Interviewer: The target is a bacterial YwqK family antitoxin: MKKVLILIVALSMISCGNNSKEIDLSLLENRSGTFYEKGMDKPFTGKVTAQYPDGQKMLESYWKDGKQEGKQIQYYKDGKPKIEGIFKDGKANGLIKVYDEFGKIIVQEEWRDGVKVKK

The starting binder is a nanobody, numbered sequentially along its chain: EVQLVESGGGVVQPGGSLRLSCAASGFTFSNFASSWVRQAPGKGPEWVSWINPEGIYTFYADSVKGRFTISRDNSKNTLYLQMNSLRPEDTALYYCARDYGPTPARVIDYSSQGTLVTVSS

Where does it sit?

Designer: On a face built mostly of strands. Target L25, F35 and M58 form one hydrophobic patch, F87, I96 and W111 another, and Q72, Q74 and K82 supply polar groups. Every structure and binding verdict here comes from computation, not experiment.

Interviewer: Is the nanobody substitution P102S deleterious to binding?

Designer: No, it is predicted to be advantageous. Serine keeps proline's packing against target L59 and Q72, reaches Q74, and hydrogen-bonds to Q72 through both backbone and side chain. It probably helps by supplying donors that proline lacks. This candidate becomes the parent sequence.

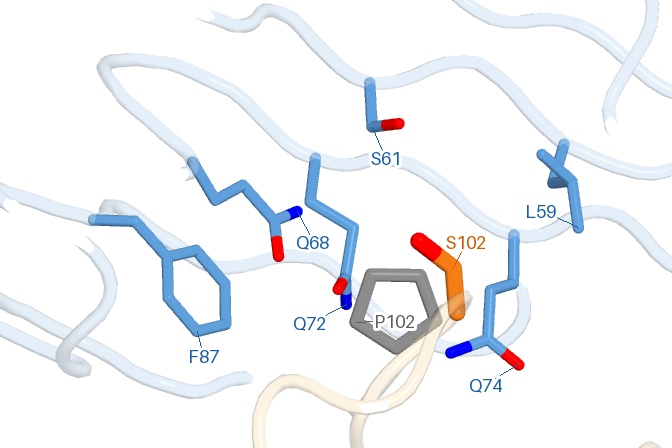
P102S is shown with the old side chain gray, the new one orange, and target residues including Q72 and Q74 blue. Each close-up shows one of several predicted models, with close polar atoms joined by dashes; a bond that most other predictions lack is treated as absent in the text.

Interviewer: Gain, loss or no change from P53D+Y100L?

Designer: A predicted gain. Proline only grazes target K82, whereas aspartate forms a salt bridge with it and a hydrogen bond with Q74. Leucine keeps just target I96 from tyrosine's wider contacts. The charge pairing plausibly helps, but neither substitution is isolated. Both carry forward.

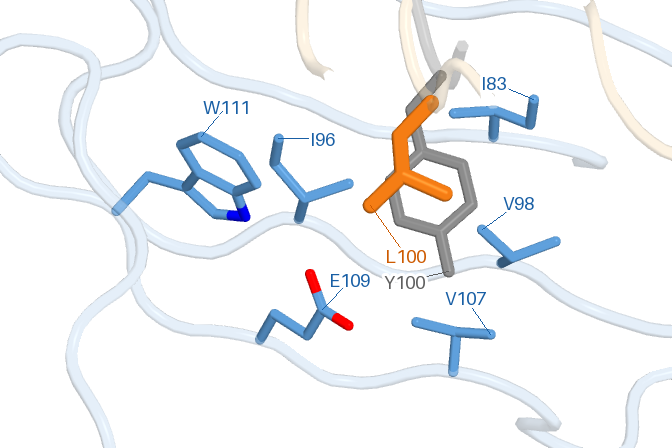
Y100L is shown beside target I83, I96 and V98.

Interviewer: Does Y57Q sacrifice binding strength?

Designer: Yes, predicted strength falls. Tyrosine lies against target L25, S26, A50 and M58, while glutamine reaches only M58, probably leaving that patch poorly covered. The parent sequence stays.

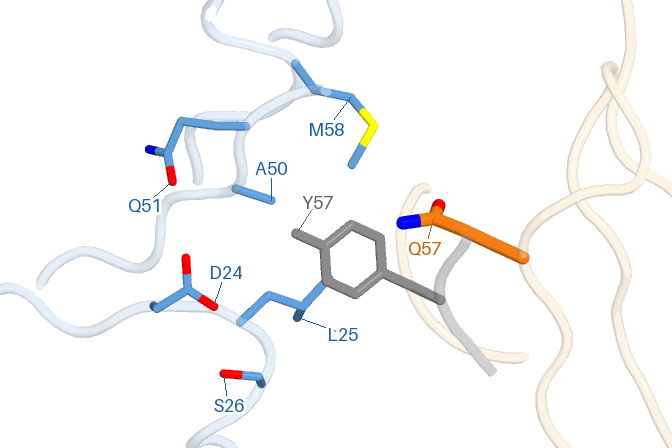
Y57Q is shown beside target L25, A50 and M58.

Interviewer: Is D53Y deleterious?

Designer: Yes, it is predicted to be, so aspartate stays. Tyrosine finds hydrogen bonds to target Y52 and the backbone of M58 and Y75, but these apparently cannot replace the K82 salt bridge and Q74 bond.

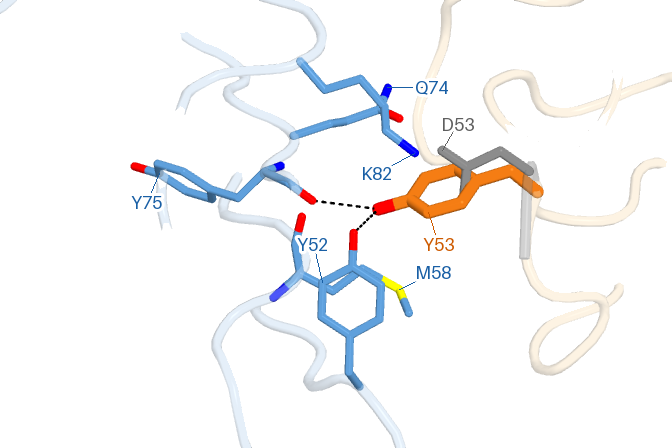
D53Y is shown among target Y52, M58 and K82.

Interviewer: Gain, loss or no change from L100I?

Designer: Essentially no computed change. Both isomers rest on target I96, and isoleucine's added contact with W111 brings no clear benefit. Leucine stays.

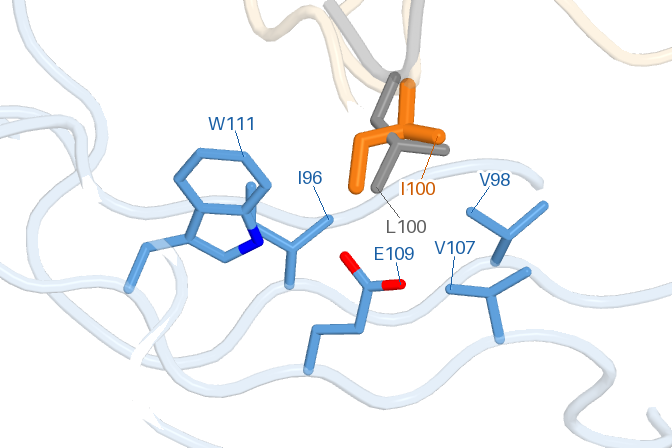
L100I is shown near target I96 and W111.

Interviewer: Does Y57E sacrifice strength?

Designer: Yes, a great deal in the prediction, and it is dropped. Like glutamine, glutamate keeps only target M58. Its larger penalty may reflect the cost of placing charge against a mostly nonpolar surface.

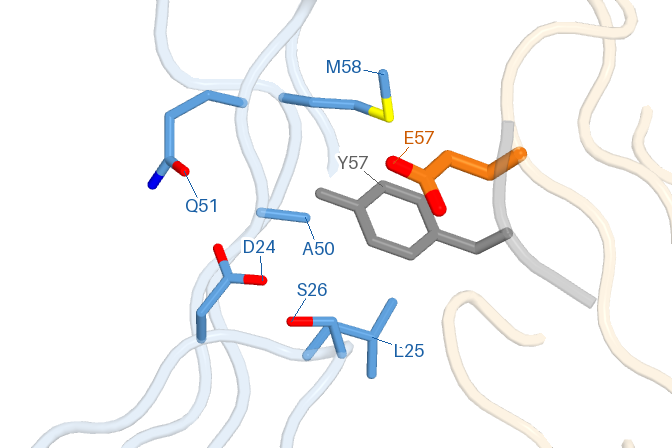
Y57E is shown beside target D24, L25 and M58.

Interviewer: Is S30L+G101T+T103L deleterious?

Designer: Yes, the modelled loss is large, and none is kept. Binder position 30 stays at the fringe, while T101 meets target F87, which glycine does not. L103 adds packing but loses threonine's hydrogen bond to target Q68. That loss or crowding in the loop could be responsible.

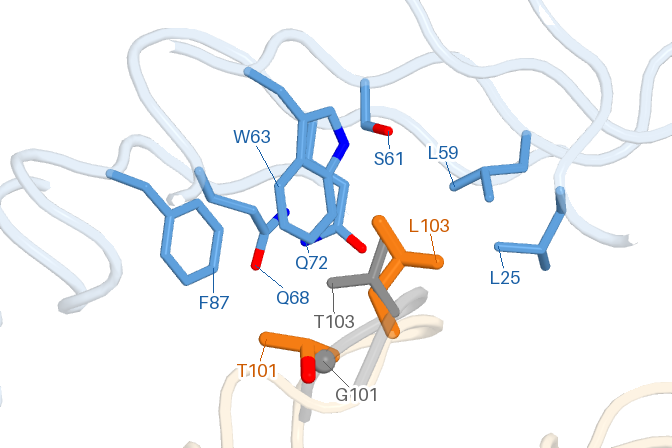
T103L and G101T are shown with target W63, Q68 and F87.

Interviewer: Gain, loss or no change from R98I+G101R?

Designer: A large predicted loss, so the parent sequence stands. Binder position 98 gives up marginal contacts. R101 gains target F87, I96, W111 and a salt bridge to E109, but binder S102 loses its side-chain bond to target Q72. Bulk at 101 may displace its neighbour.

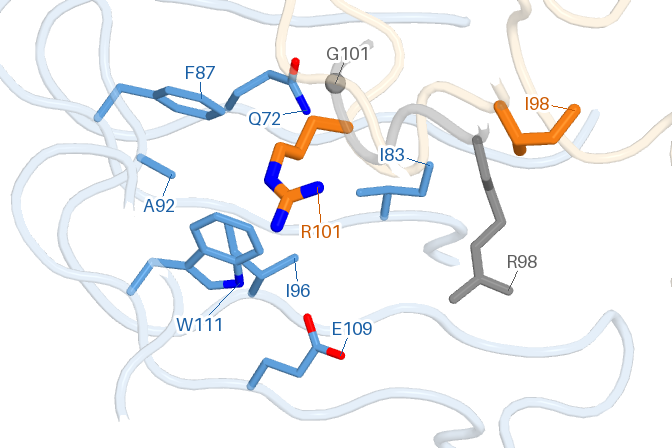
G101R and R98I are shown with target Q72, F87 and E109.

Interviewer: Does F32V+Y57W+R98V sacrifice strength?

Designer: Yes, the candidate is predicted to be far worse and is set aside. It replaces binder F32, which covers target V98, I106 and V107, along with the well-packed Y57 and peripheral R98. No reliable placement emerges, so contacts cannot assign blame.

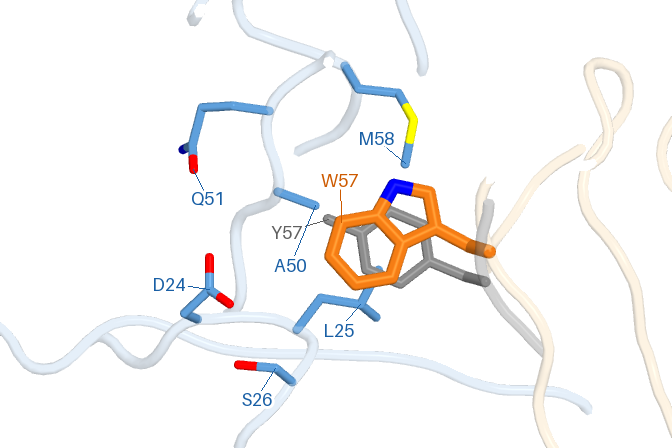
Y57W is shown with target L25, A50 and M58.

Interviewer: Is D53P+I56T+S102T deleterious?

Designer: Yes, by prediction, and none carries forward. Proline gives up aspartate's bonds to target Q74 and K82, although binder E54 takes them over. T56 loses isoleucine's contact with the target's own P53, and T102 keeps serine's bonds to target Q72 but not Q74. Any of these could contribute.

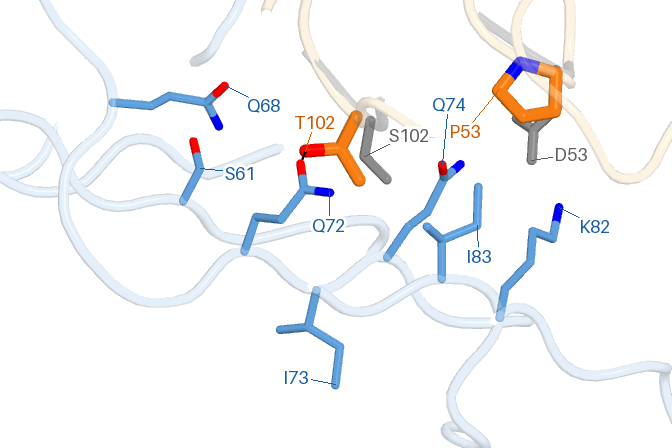
S102T and D53P are shown with target Q72, Q74 and K82.

Interviewer: Gain, loss or no change from N31A?

Designer: No real change is expected. Alanine largely gives up asparagine's packing against target K82, suggesting that contact matters little. The parent sequence stays.

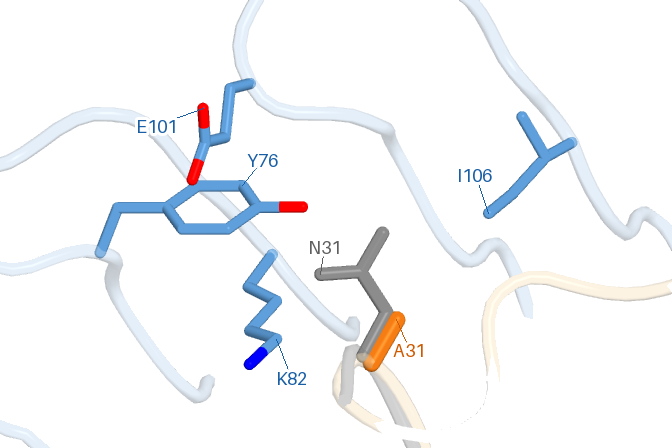
N31A is shown near target Y76 and K82.

Interviewer: Does N31F+D53P+Y57I sacrifice strength?

Designer: Yes, computed strength drops sharply, and the candidate is discarded. F31 shifts from target K82 to D100, E101 and I106. Proline again forfeits aspartate's polar bonds, and I57 keeps target L25 and M58 but loses S26 and A50. These losses may compound.

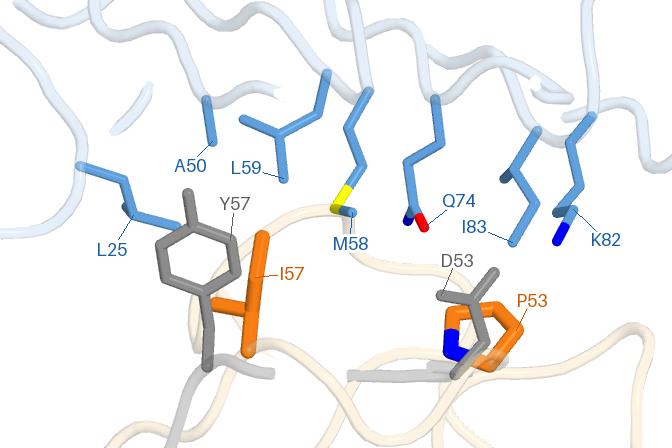
Y57I and D53P are shown with target L25, M58 and K82.

Interviewer: Is S102Q+P104L+V107F deleterious?

Designer: Yes, severely in the prediction, so none is kept. Glutamine trades serine's bonds to target Q72 and Q74 for bonds to S61 and nearby backbone. L104 still meets target F35 and F107 adds I96, but binder T103 loses its bond to target Q68. The larger side chains may distort the loop.

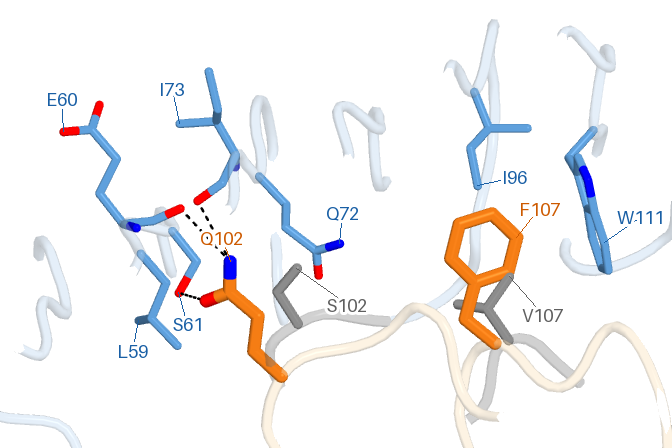
S102Q and V107F are shown with target S61, Q72 and W111.

Interviewer: Gain, loss or no change from N31I+Y57F+I108L?

Designer: A predicted gain, and all three enter the parent sequence. I31 still meets target K82, and L108 still only brushes W111. F57 keeps target L25, S26 and A50 while losing M58, so the hydroxyl seems dispensable. The contacts do not explain the improvement.

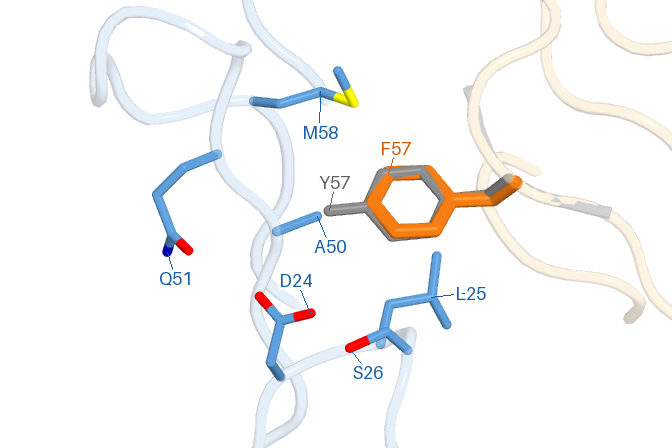
Y57F is shown beside target L25, S26 and A50.

Interviewer: Does F59I+P104I+Y110W sacrifice strength?

Designer: Yes, modelled strength falls steeply, and the parent sequence stays. I59 loses phenylalanine's hold on target L25, L28 and F35, while I104 leaves F35 for L25, L59 and W63. W110 makes no lasting contact. The nanobody shifts, perhaps because target F35 no longer anchors it.

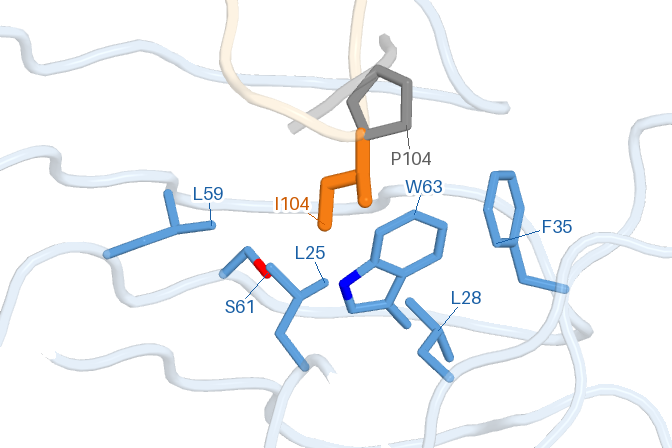
P104I is shown among target L25, F35 and W63.

Interviewer: Is F32L+F57I+S102F deleterious?

Designer: No, it is predicted to be about neutral, and is not adopted. L32 keeps only target V98, and I57 touches only M58. F102 loses serine's side-chain bonds but retains the backbone bond to target Q72 and reaches L25 and M58, possibly compensating for the ring lost at 57.

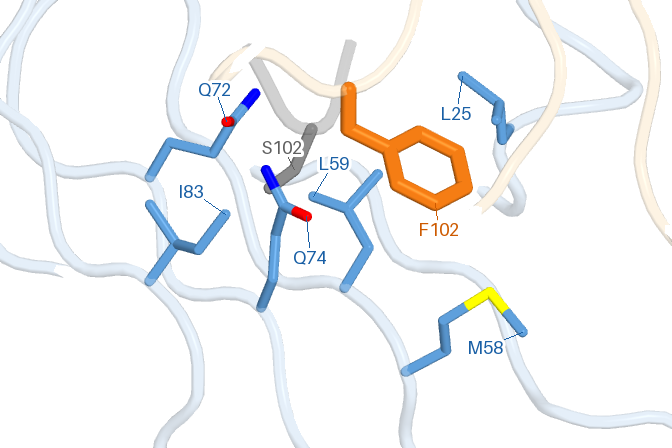
S102F is shown among target L25, M58 and Q72.

Interviewer: Gain, loss or no change from G101M+Y110L?

Designer: A large computed loss, so neither is kept. Methionine reaches target F87, and L110 loses tyrosine's faint contacts. Meanwhile binder F32 slips off target I106 and V107, and binder D53 loses its bond to target Q74. Bulk at 101 is again a suspect, though never isolated.

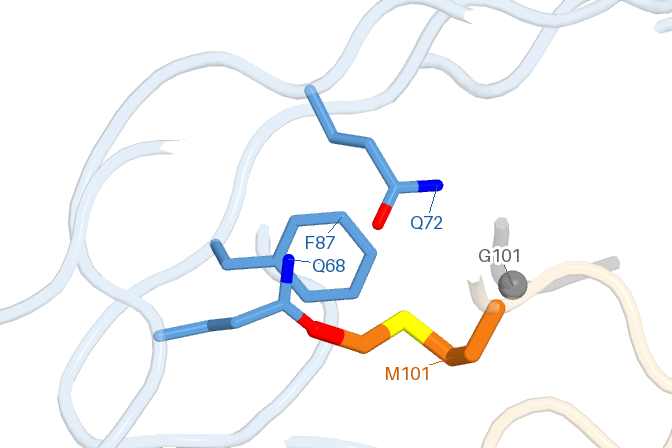
G101M is shown near target Q68, Q72 and F87.

Interviewer: Which candidate is best overall?

Designer: The one carrying N31I+P53D+Y57F+Y100L+P102S+I108L, with a confidently modelled interface and far better predicted binding than the start: EVQLVESGGGVVQPGGSLRLSCAASGFTFSIFASSWVRQAPGKGPEWVSWINDEGIFTFYADSVKGRFTISRDNSKNTLYLQMNSLRPEDTALYYCARDLGSTPARVLDYSSQGTLVTVSS

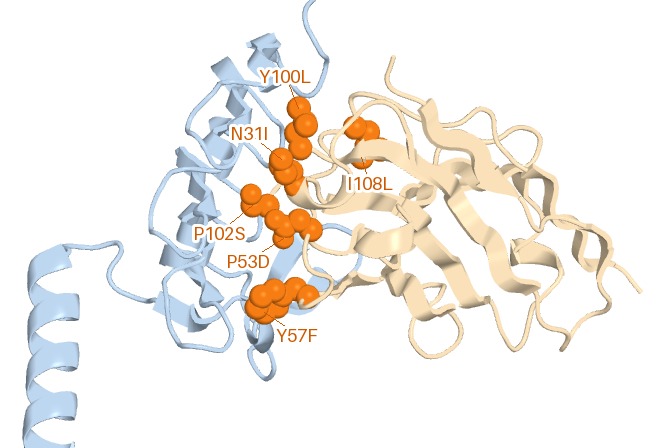
The whole final complex is shown with the target pale blue, the binder pale orange, and side chains that differ from the start as orange spheres.

Interviewer: What does this target want from a binder?

Designer: The predictions favor small polar partners for target Q72, Q74 and K82: serine at binder position 102 and aspartate at 53, with T103 bonding to target Q68. Around them they favor hydrophobic cover: aromatic rings at 57 and 59 over target L25, P104 on target F35, F32 on target V98, and L100 and V107 on the patch around target I96 and W111.

They disfavor glutamine or glutamate at binder 57 and tyrosine at 53. Replacing G101 or P104 also looks risky, though that evidence comes only from combined substitutions. Extra contacts often bring no predicted benefit when they displace existing hydrogen bonds.